Designing a minibinder against a probable ferredoxin from Blastopirellula

A tryptophan, with its broad two-ring side chain, is the most distinctive residue at this site on a probable ferredoxin from Blastopirellula. It sits in a loop, near a glycine-rich stretch and several aliphatic side chains. The binder is a 93-residue minibinder.

Target sequence, possibly one domain of the protein: MPNWVRVAAISEVPADGGLERVVAGRIIGLFCVDDRYFAIDGICAHQGGPVGKGGICGAIVTCPWHGWQYDVTSGKHELSEIRQQTFPVERRGDDLFVDMEERS

Starting binder: GEQAIRRSVRARVGDKEVTVVLVYSPDLGELEGIIIAGDKVIYVEIGDKLSSSKKYYEFVRLLEEALKNRTFKSVEELEEYLIKFYEEVIVNQ

A model of the two together, with the target as the first chain:
């Protein structure tokens, strides 16, 4: 069963970077790409840096600590098979909801 | 580089339960803590002498047991405890 949680107003998501939020006890990065919204695990798979605070160019976020780059639409690291977990996002009016259901 | 390994444990700070994400970087032997307390996120450099993932998982298990019956007065007290516990378990064997 999905676990939809309100995480932000759409106006809070920067055009040029991510919005970091704690959602259901987890750190999530929120991003806007071409008027669509994406959520990824906010803990960088490299060494735990705050990827949710990274700058974004197109769909590509850069983690502030060591510069690892991920496609926020898929979570994929640009140079390896490593992925940030992604979460479904729904826009409901002026608000964003994220499905925090644990799936294996 | 290699992907970090992480595990979450719970701790009590005042009347609230917080999450501590323990992030191990195998290439550097580094252990970091990420304390999630309500909306706050605090990064803690715990230590840099973890020699293997096996020792990391043992540390996590021991820490989780140690935290079960403790209540901290503040996030700062929890931060200090994490570093002290690491020193006792990993460094001062």
């Amino acid at each position: 069963m999905p676990n939809w949680v309100r995480v932000a107003a759409i106006s809070e998501v920067p055009a040029d970077g991510g919005l970091e939020r704690v959602v259901a006890g987890r750190i999530i990065g929120l991003f806007c790409v071409d008027d669509r919204y994406f959520a990824i695990d906010g803990i960088c798979a490299h060494q735990g840096g705050p990827v949710g605070k990274g700058g974004i160019c197109g769909a590509i976020v850069t983690c502030p600590w060591h510069g690892w780059q991920y496609d926020v639409t898929s979570g994929k690291h640009e140079l390896s098979e490593i992925r940030q977990q992604t979460f479904p996002v729904e826009r409901r009016g002026d608000d964003l909801f994220v499905d925090m259901e644990e799936r294996s | 580089g290699e992907q970090a390994i992480r595990r979450s444990v719970r701790a009590r700070v005042g009347d609230k339960e917080v999450t501590v994400v323990l992030v191990y970087s195998p290439d550097l032997g580094e252990l970091e803590g990420i304390i999630i307390a309500g909306d706050k996120v605090i990064y803690v450099e715990i230590g840099d002498k973890l020699s293997s993932s096996k020792k990391y998982y043992e540390f996590v298990r021991l820490l989780e047991e140690a935290l079960k019956n403790r209540t901290f007065k503040s996030v700062e007290e929890l931060e200090e405890y994490l570093i002290k516990f690491y020193e006792e378990v990993i460094v001062n064997q």

Every structure and every effect on binding described here is computed rather than measured. Each mutant is made from the running best and compared with it.

Problem: Binder V41, in strand 4, rests against target I27. What does V41I do?

Solution: The mutation is predicted to boost binding. Isoleucine keeps the I27 contact and also reaches target E20 and V22, so its extra carbon probably fills spare room against these strand residues. V41I becomes the running best.

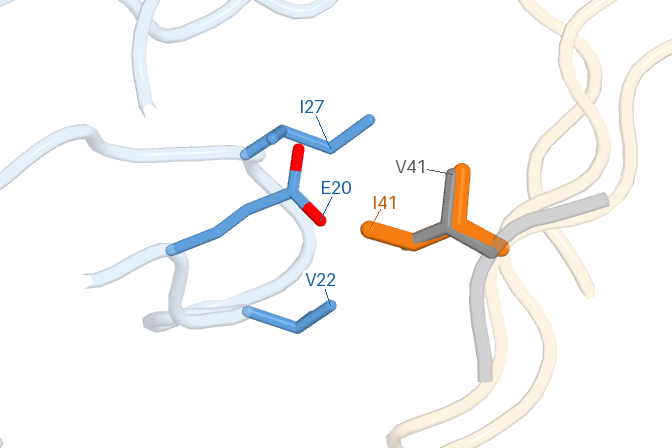
V41I beside target E20, V22 and I27, with the old side chain gray, the new one orange and target residues blue. In every panel, a dashed line is a polar contact in that particular model; only those that persist from model to model count as bonds in the text.

Problem: Binder Q3, in a loop, lies against target A45 and I82. How does Q3N fare?

Solution: It is a poorer predicted binder and is dropped. Asparagine keeps I82 but loses A45, although binder Y43 gains a hydrogen bond to target E20. The shorter side chain probably cannot span both partners.

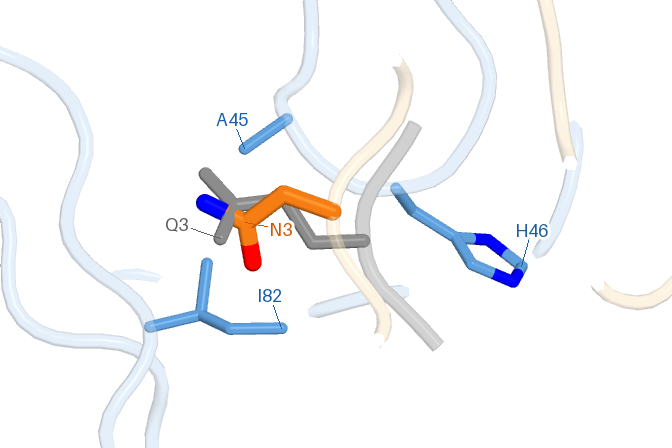
Q3N with target A45, H46 and I82.

Problem: Binder Y43, in strand 4, leans on the target's tryptophan, W65. What follows from Y43W?

Solution: The mutant ranks lower and is set aside. The new ring touches target I27 and P50 as well as W65, and binder L28 meets target Q47. More contact need not mean a better fit, and the bulky, rigid ring may be awkward to accommodate.

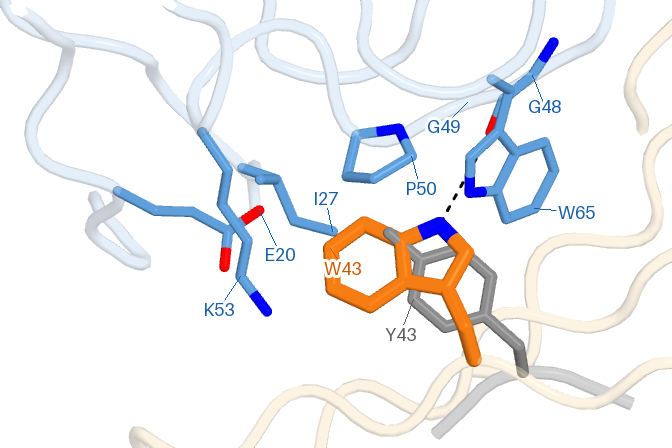
Y43W among target residues including I27, P50 and W65.

Problem: Binder R6, in strand 1, forms a salt bridge with target D41 and lies against target I43, close to the like charge of target R26. What is the effect of R6H?

Solution: It is predicted to diminish binding sharply, so R6 stays. Histidine loses the salt bridge and only grazes target I43. Being shorter and mostly uncharged, it probably gives up far more than it saves in repulsion from R26.

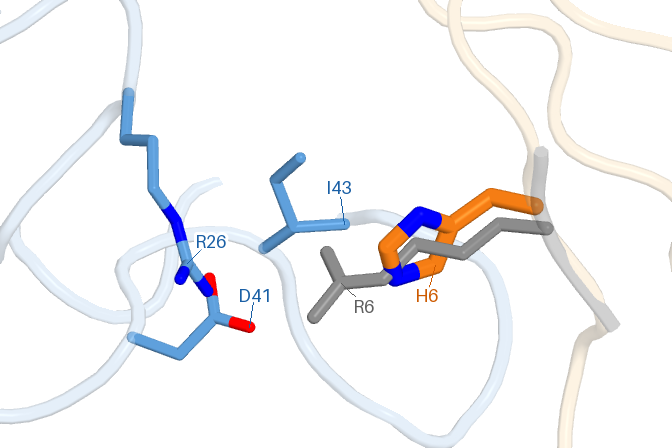
R6H with target R26, D41 and I43.

Problem: Binder Q3 contacts target A45 and I82. What happens with Q3E?

Solution: The mutation is predicted to be neutral and is not kept. Glutamate, as long as glutamine, holds both contacts. Together with Q3N, this suggests that reach matters more here than charge.

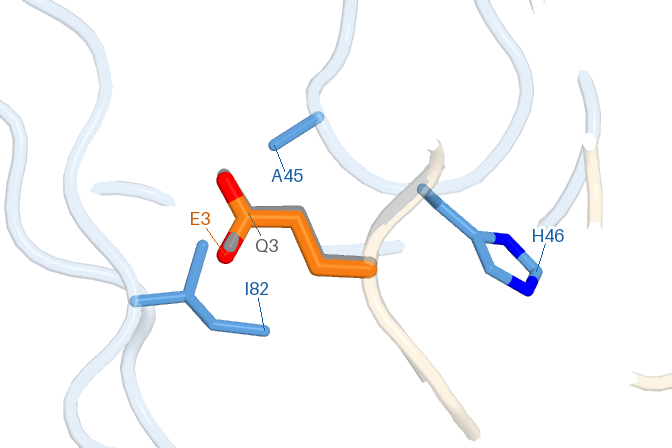
Q3E with target A45, H46 and I82.

Problem: Binder D39, in a loop, only brushes target V22. How does D39S compare?

Solution: The prediction is about level, and the running best stands. Serine also just brushes V22, while binder E32 loses its contact with target W65. The aspartate's charge appears to add little.

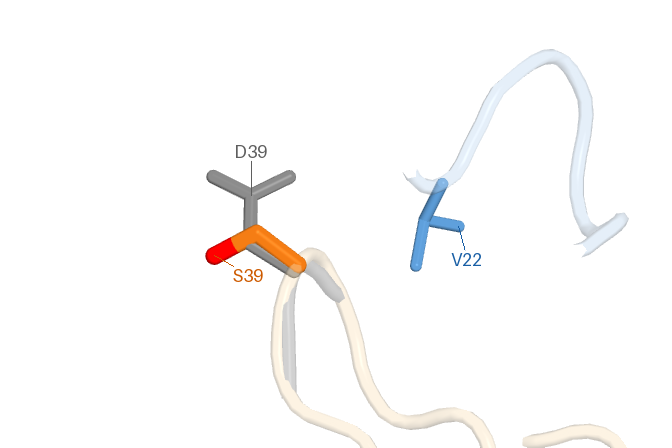
D39S beside target V22.

Problem: Binder E2, in a loop, makes glancing contact with target H46. What does E2L do?

Solution: Predicted binding hardly changes, and E2 is retained. Leucine settles against target W68, a reasonable hydrophobic pairing, but one perhaps too peripheral to matter.

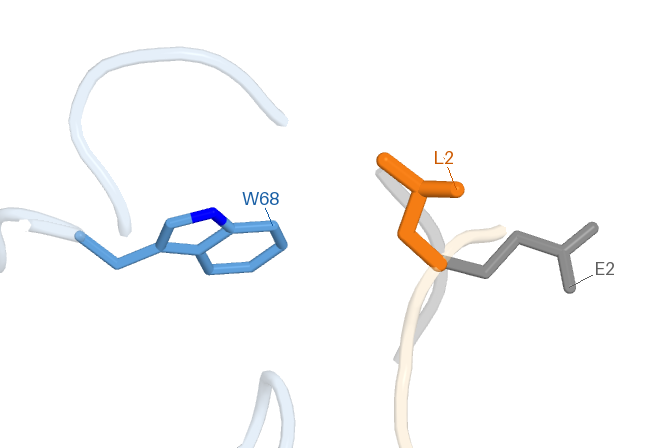
E2L beside target W68.

Problem: Binder D39 lies at the fringe of target V22. What comes of D39M?

Solution: This mutant comes out far behind in the prediction and is discarded. Methionine still scarcely meets V22. Binder A4 loses its backbone hydrogen bond to target H46, and binder E32 loses target W65, as it did with D39S. A long hydrophobic side chain may unsettle this loop, though the contacts do not clearly explain so large a drop.

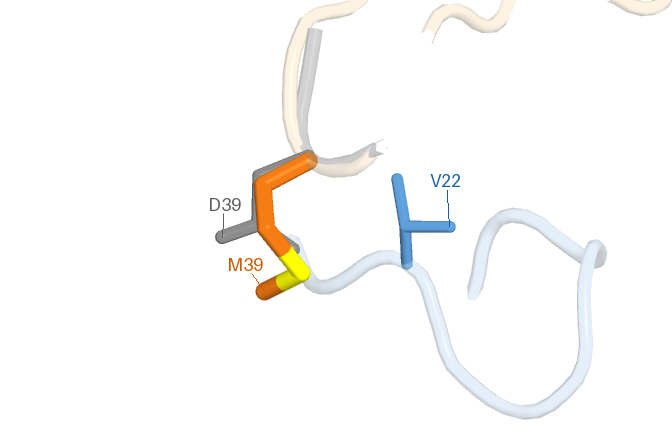
D39M beside target V22.

Problem: Binder I36, in strand 3, sits against target V22 and I27. How does I36T fare?

Solution: It is predicted to be strongly deleterious, so I36 stays. Threonine touches the same residues, but it is smaller and brings a hydroxyl to a nonpolar patch. Looser packing and a poorly satisfied polar group are the likely costs.

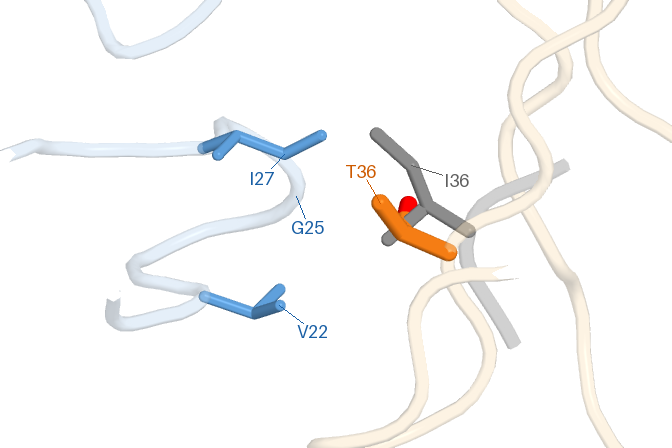
I36T with target V22, G25 and I27.

Problem: Binder L28, in a loop, grazes target Q47. What is the effect of L28R?

Solution: The mutant ranks about level and is not adopted. Arginine only skims target Q47 and H66. Elsewhere, binder V23 gains contact with Q47 and binder E32 loses target W65. Position 28 seems to lie at a tolerant edge.

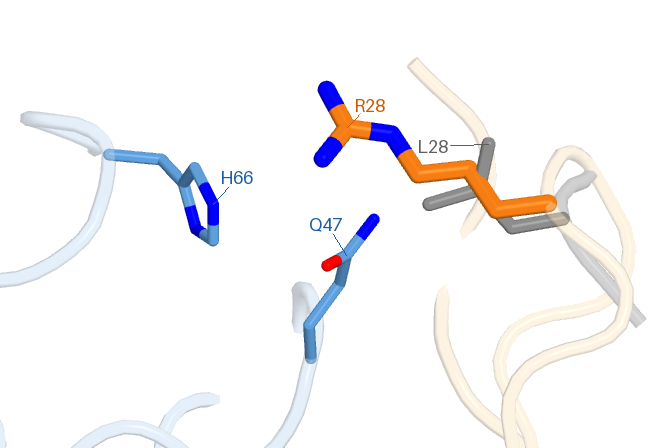
L28R with target Q47 and H66.

Problem: Binder A4, in a loop, forms backbone-to-backbone hydrogen bonds with target A45 and H46. What happens with A4Y?

Solution: It is a much poorer predicted binder and is dropped. Tyrosine hydrogen-bonds to the backbone of target I43 and touches that residue, C44, A45, Q47 and G48. However, the original backbone pairing is gone, and binder V21 loses target I43. The large ring probably pushes the two loops out of alignment.

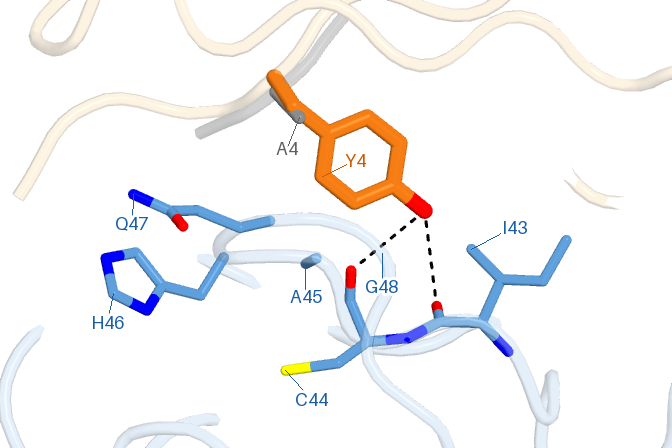
A4Y along the target loop from I43 to G48.

Problem: Binder E30, in strand 3, lightly touches target Q47. What does E30N do?

Solution: The mutation is predicted to be neutral, leaving the running best unchanged. Asparagine makes no consistent contact with the target, and binder E32 again loses target W65. Neither contact appears to carry much weight.

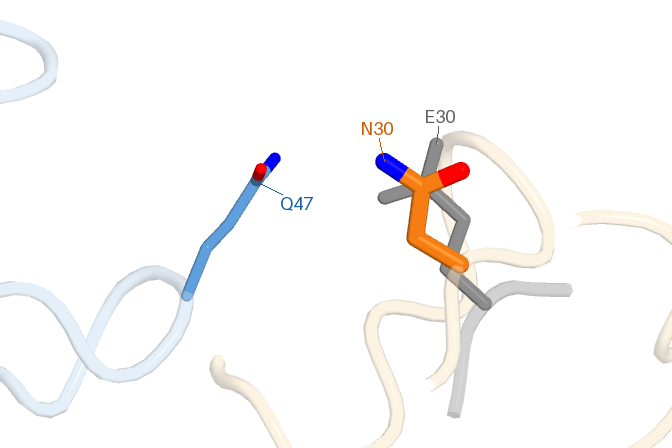
E30N near target Q47.

Problem: Binder Y43 rests on target W65. How does Y43V compare?

Solution: It comes out about even in the prediction and is not kept. Valine hardly reaches W65, which suggests that the tyrosine's ring contact contributes little overall.

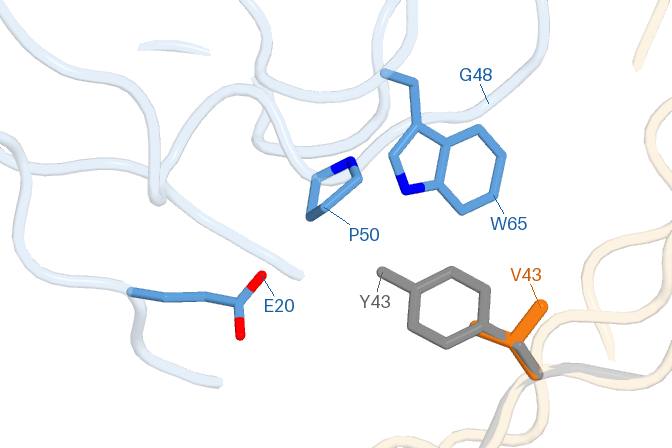
Y43V with target E20, G48, P50 and W65.

Problem: Binder E2 just brushes target H46. What follows from E2R?

Solution: Predicted binding stays much the same, and E2 remains. Arginine likewise only brushes H46. With negative, hydrophobic and positive side chains faring alike, this position seems to matter little.

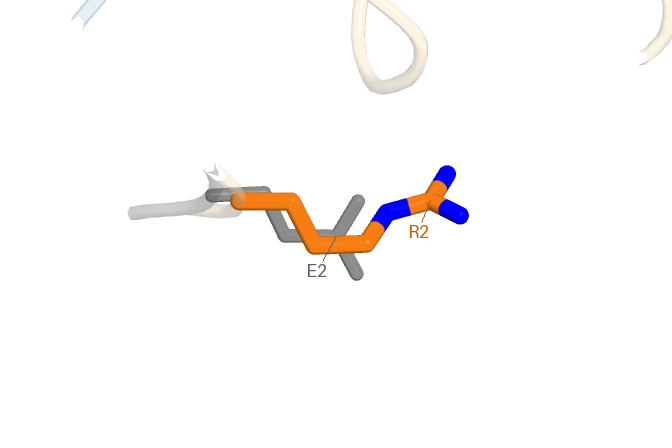
E2R, with no target residue close enough to be drawn.

Problem: Binder Y43 has target W65 as its packing partner. What is the effect of Y43R?

Solution: The mutation is predicted to be beneficial. Arginine lies against target P50 and W65 and hydrogen-bonds to the backbone of target G48, while binder I36 gains contact with target G25. Its long, flexible side chain probably combines packing with a polar anchor in a way that tyrosine, tryptophan and valine do not. Y43R joins V41I in the running best.

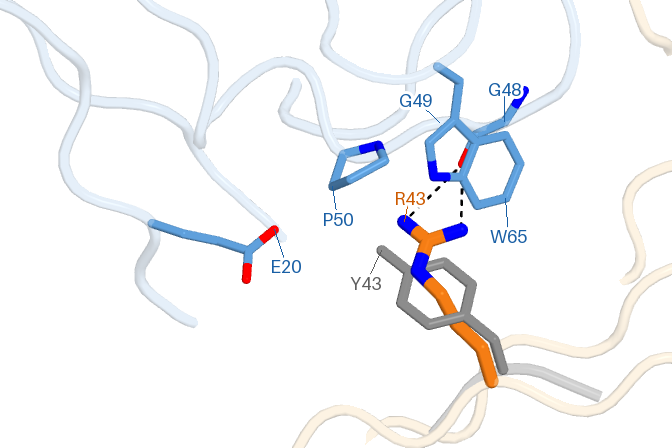
Y43R among target residues including G48, P50 and W65.

Problem: In the running best, binder E32 in strand 3 only skims target Q47, G48 and W65. What does E32N do?

Solution: The mutant ranks about the same and is not carried forward. Asparagine hydrogen-bonds to the backbone of Q47 and rests on W65. Binder R6 gains a hydrogen bond to the backbone of target I43, and binder V23 meets Q47 and G48. However, binder A4 loses its backbone bond to target H46, and binder I36 loses target G25. The gains and losses may cancel.

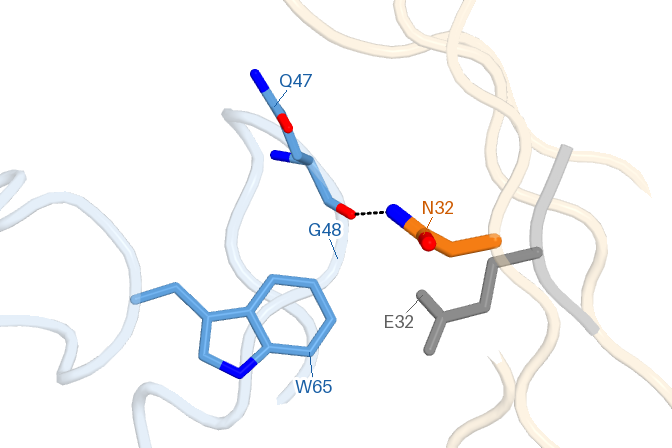
E32N with target Q47, G48 and W65.

The best design overall is V41I+Y43R. It ranks far higher than the starting binder in predicted binding, and its interface is modelled with confidence.

Final binder: GEQAIRRSVRARVGDKEVTVVLVYSPDLGELEGIIIAGDKIIRVEIGDKLSSSKKYYEFVRLLEEALKNRTFKSVEELEEYLIKFYEEVIVNQ

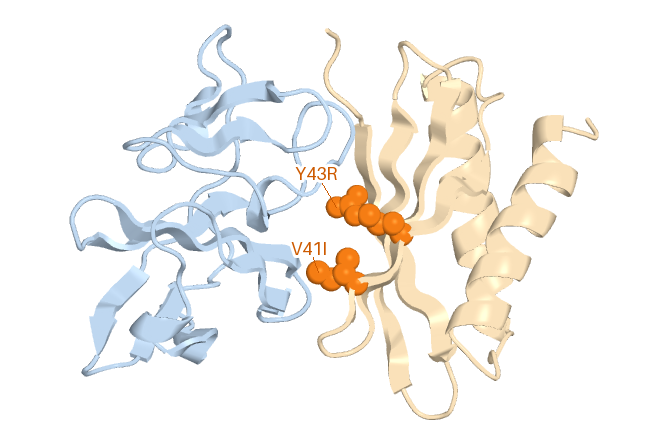
The final complex, with the target pale blue, the binder pale orange and the side chains changed by V41I+Y43R as orange spheres.

Against this target, the predictions favor branched hydrophobic side chains over V22 and I27, supplied by isoleucines at binder positions 36 and 41. They favor arginine at binder position 6 to pair with target D41, and arginine at binder position 43 to lie along target P50 and W65 while bonding to the G48 backbone. Binder position 4 does best staying small, with its backbone paired to target A45 and H46, and position 3 needs the reach of glutamine or glutamate to span target A45 and I82. Binder V21 and I34 also cover target I43, and binder S25 meets target Q47, though none of these was varied.

The predictions disfavor a smaller polar residue at binder position 36, losing the salt bridge at 6, shortening 3, tyrosine at 4, tryptophan at 43 and methionine at 39. The substitutions tried at binder positions 2, 28, 30 and 32 make little predicted difference. Added contacts appear most useful when they fit without disturbing the interactions already in place.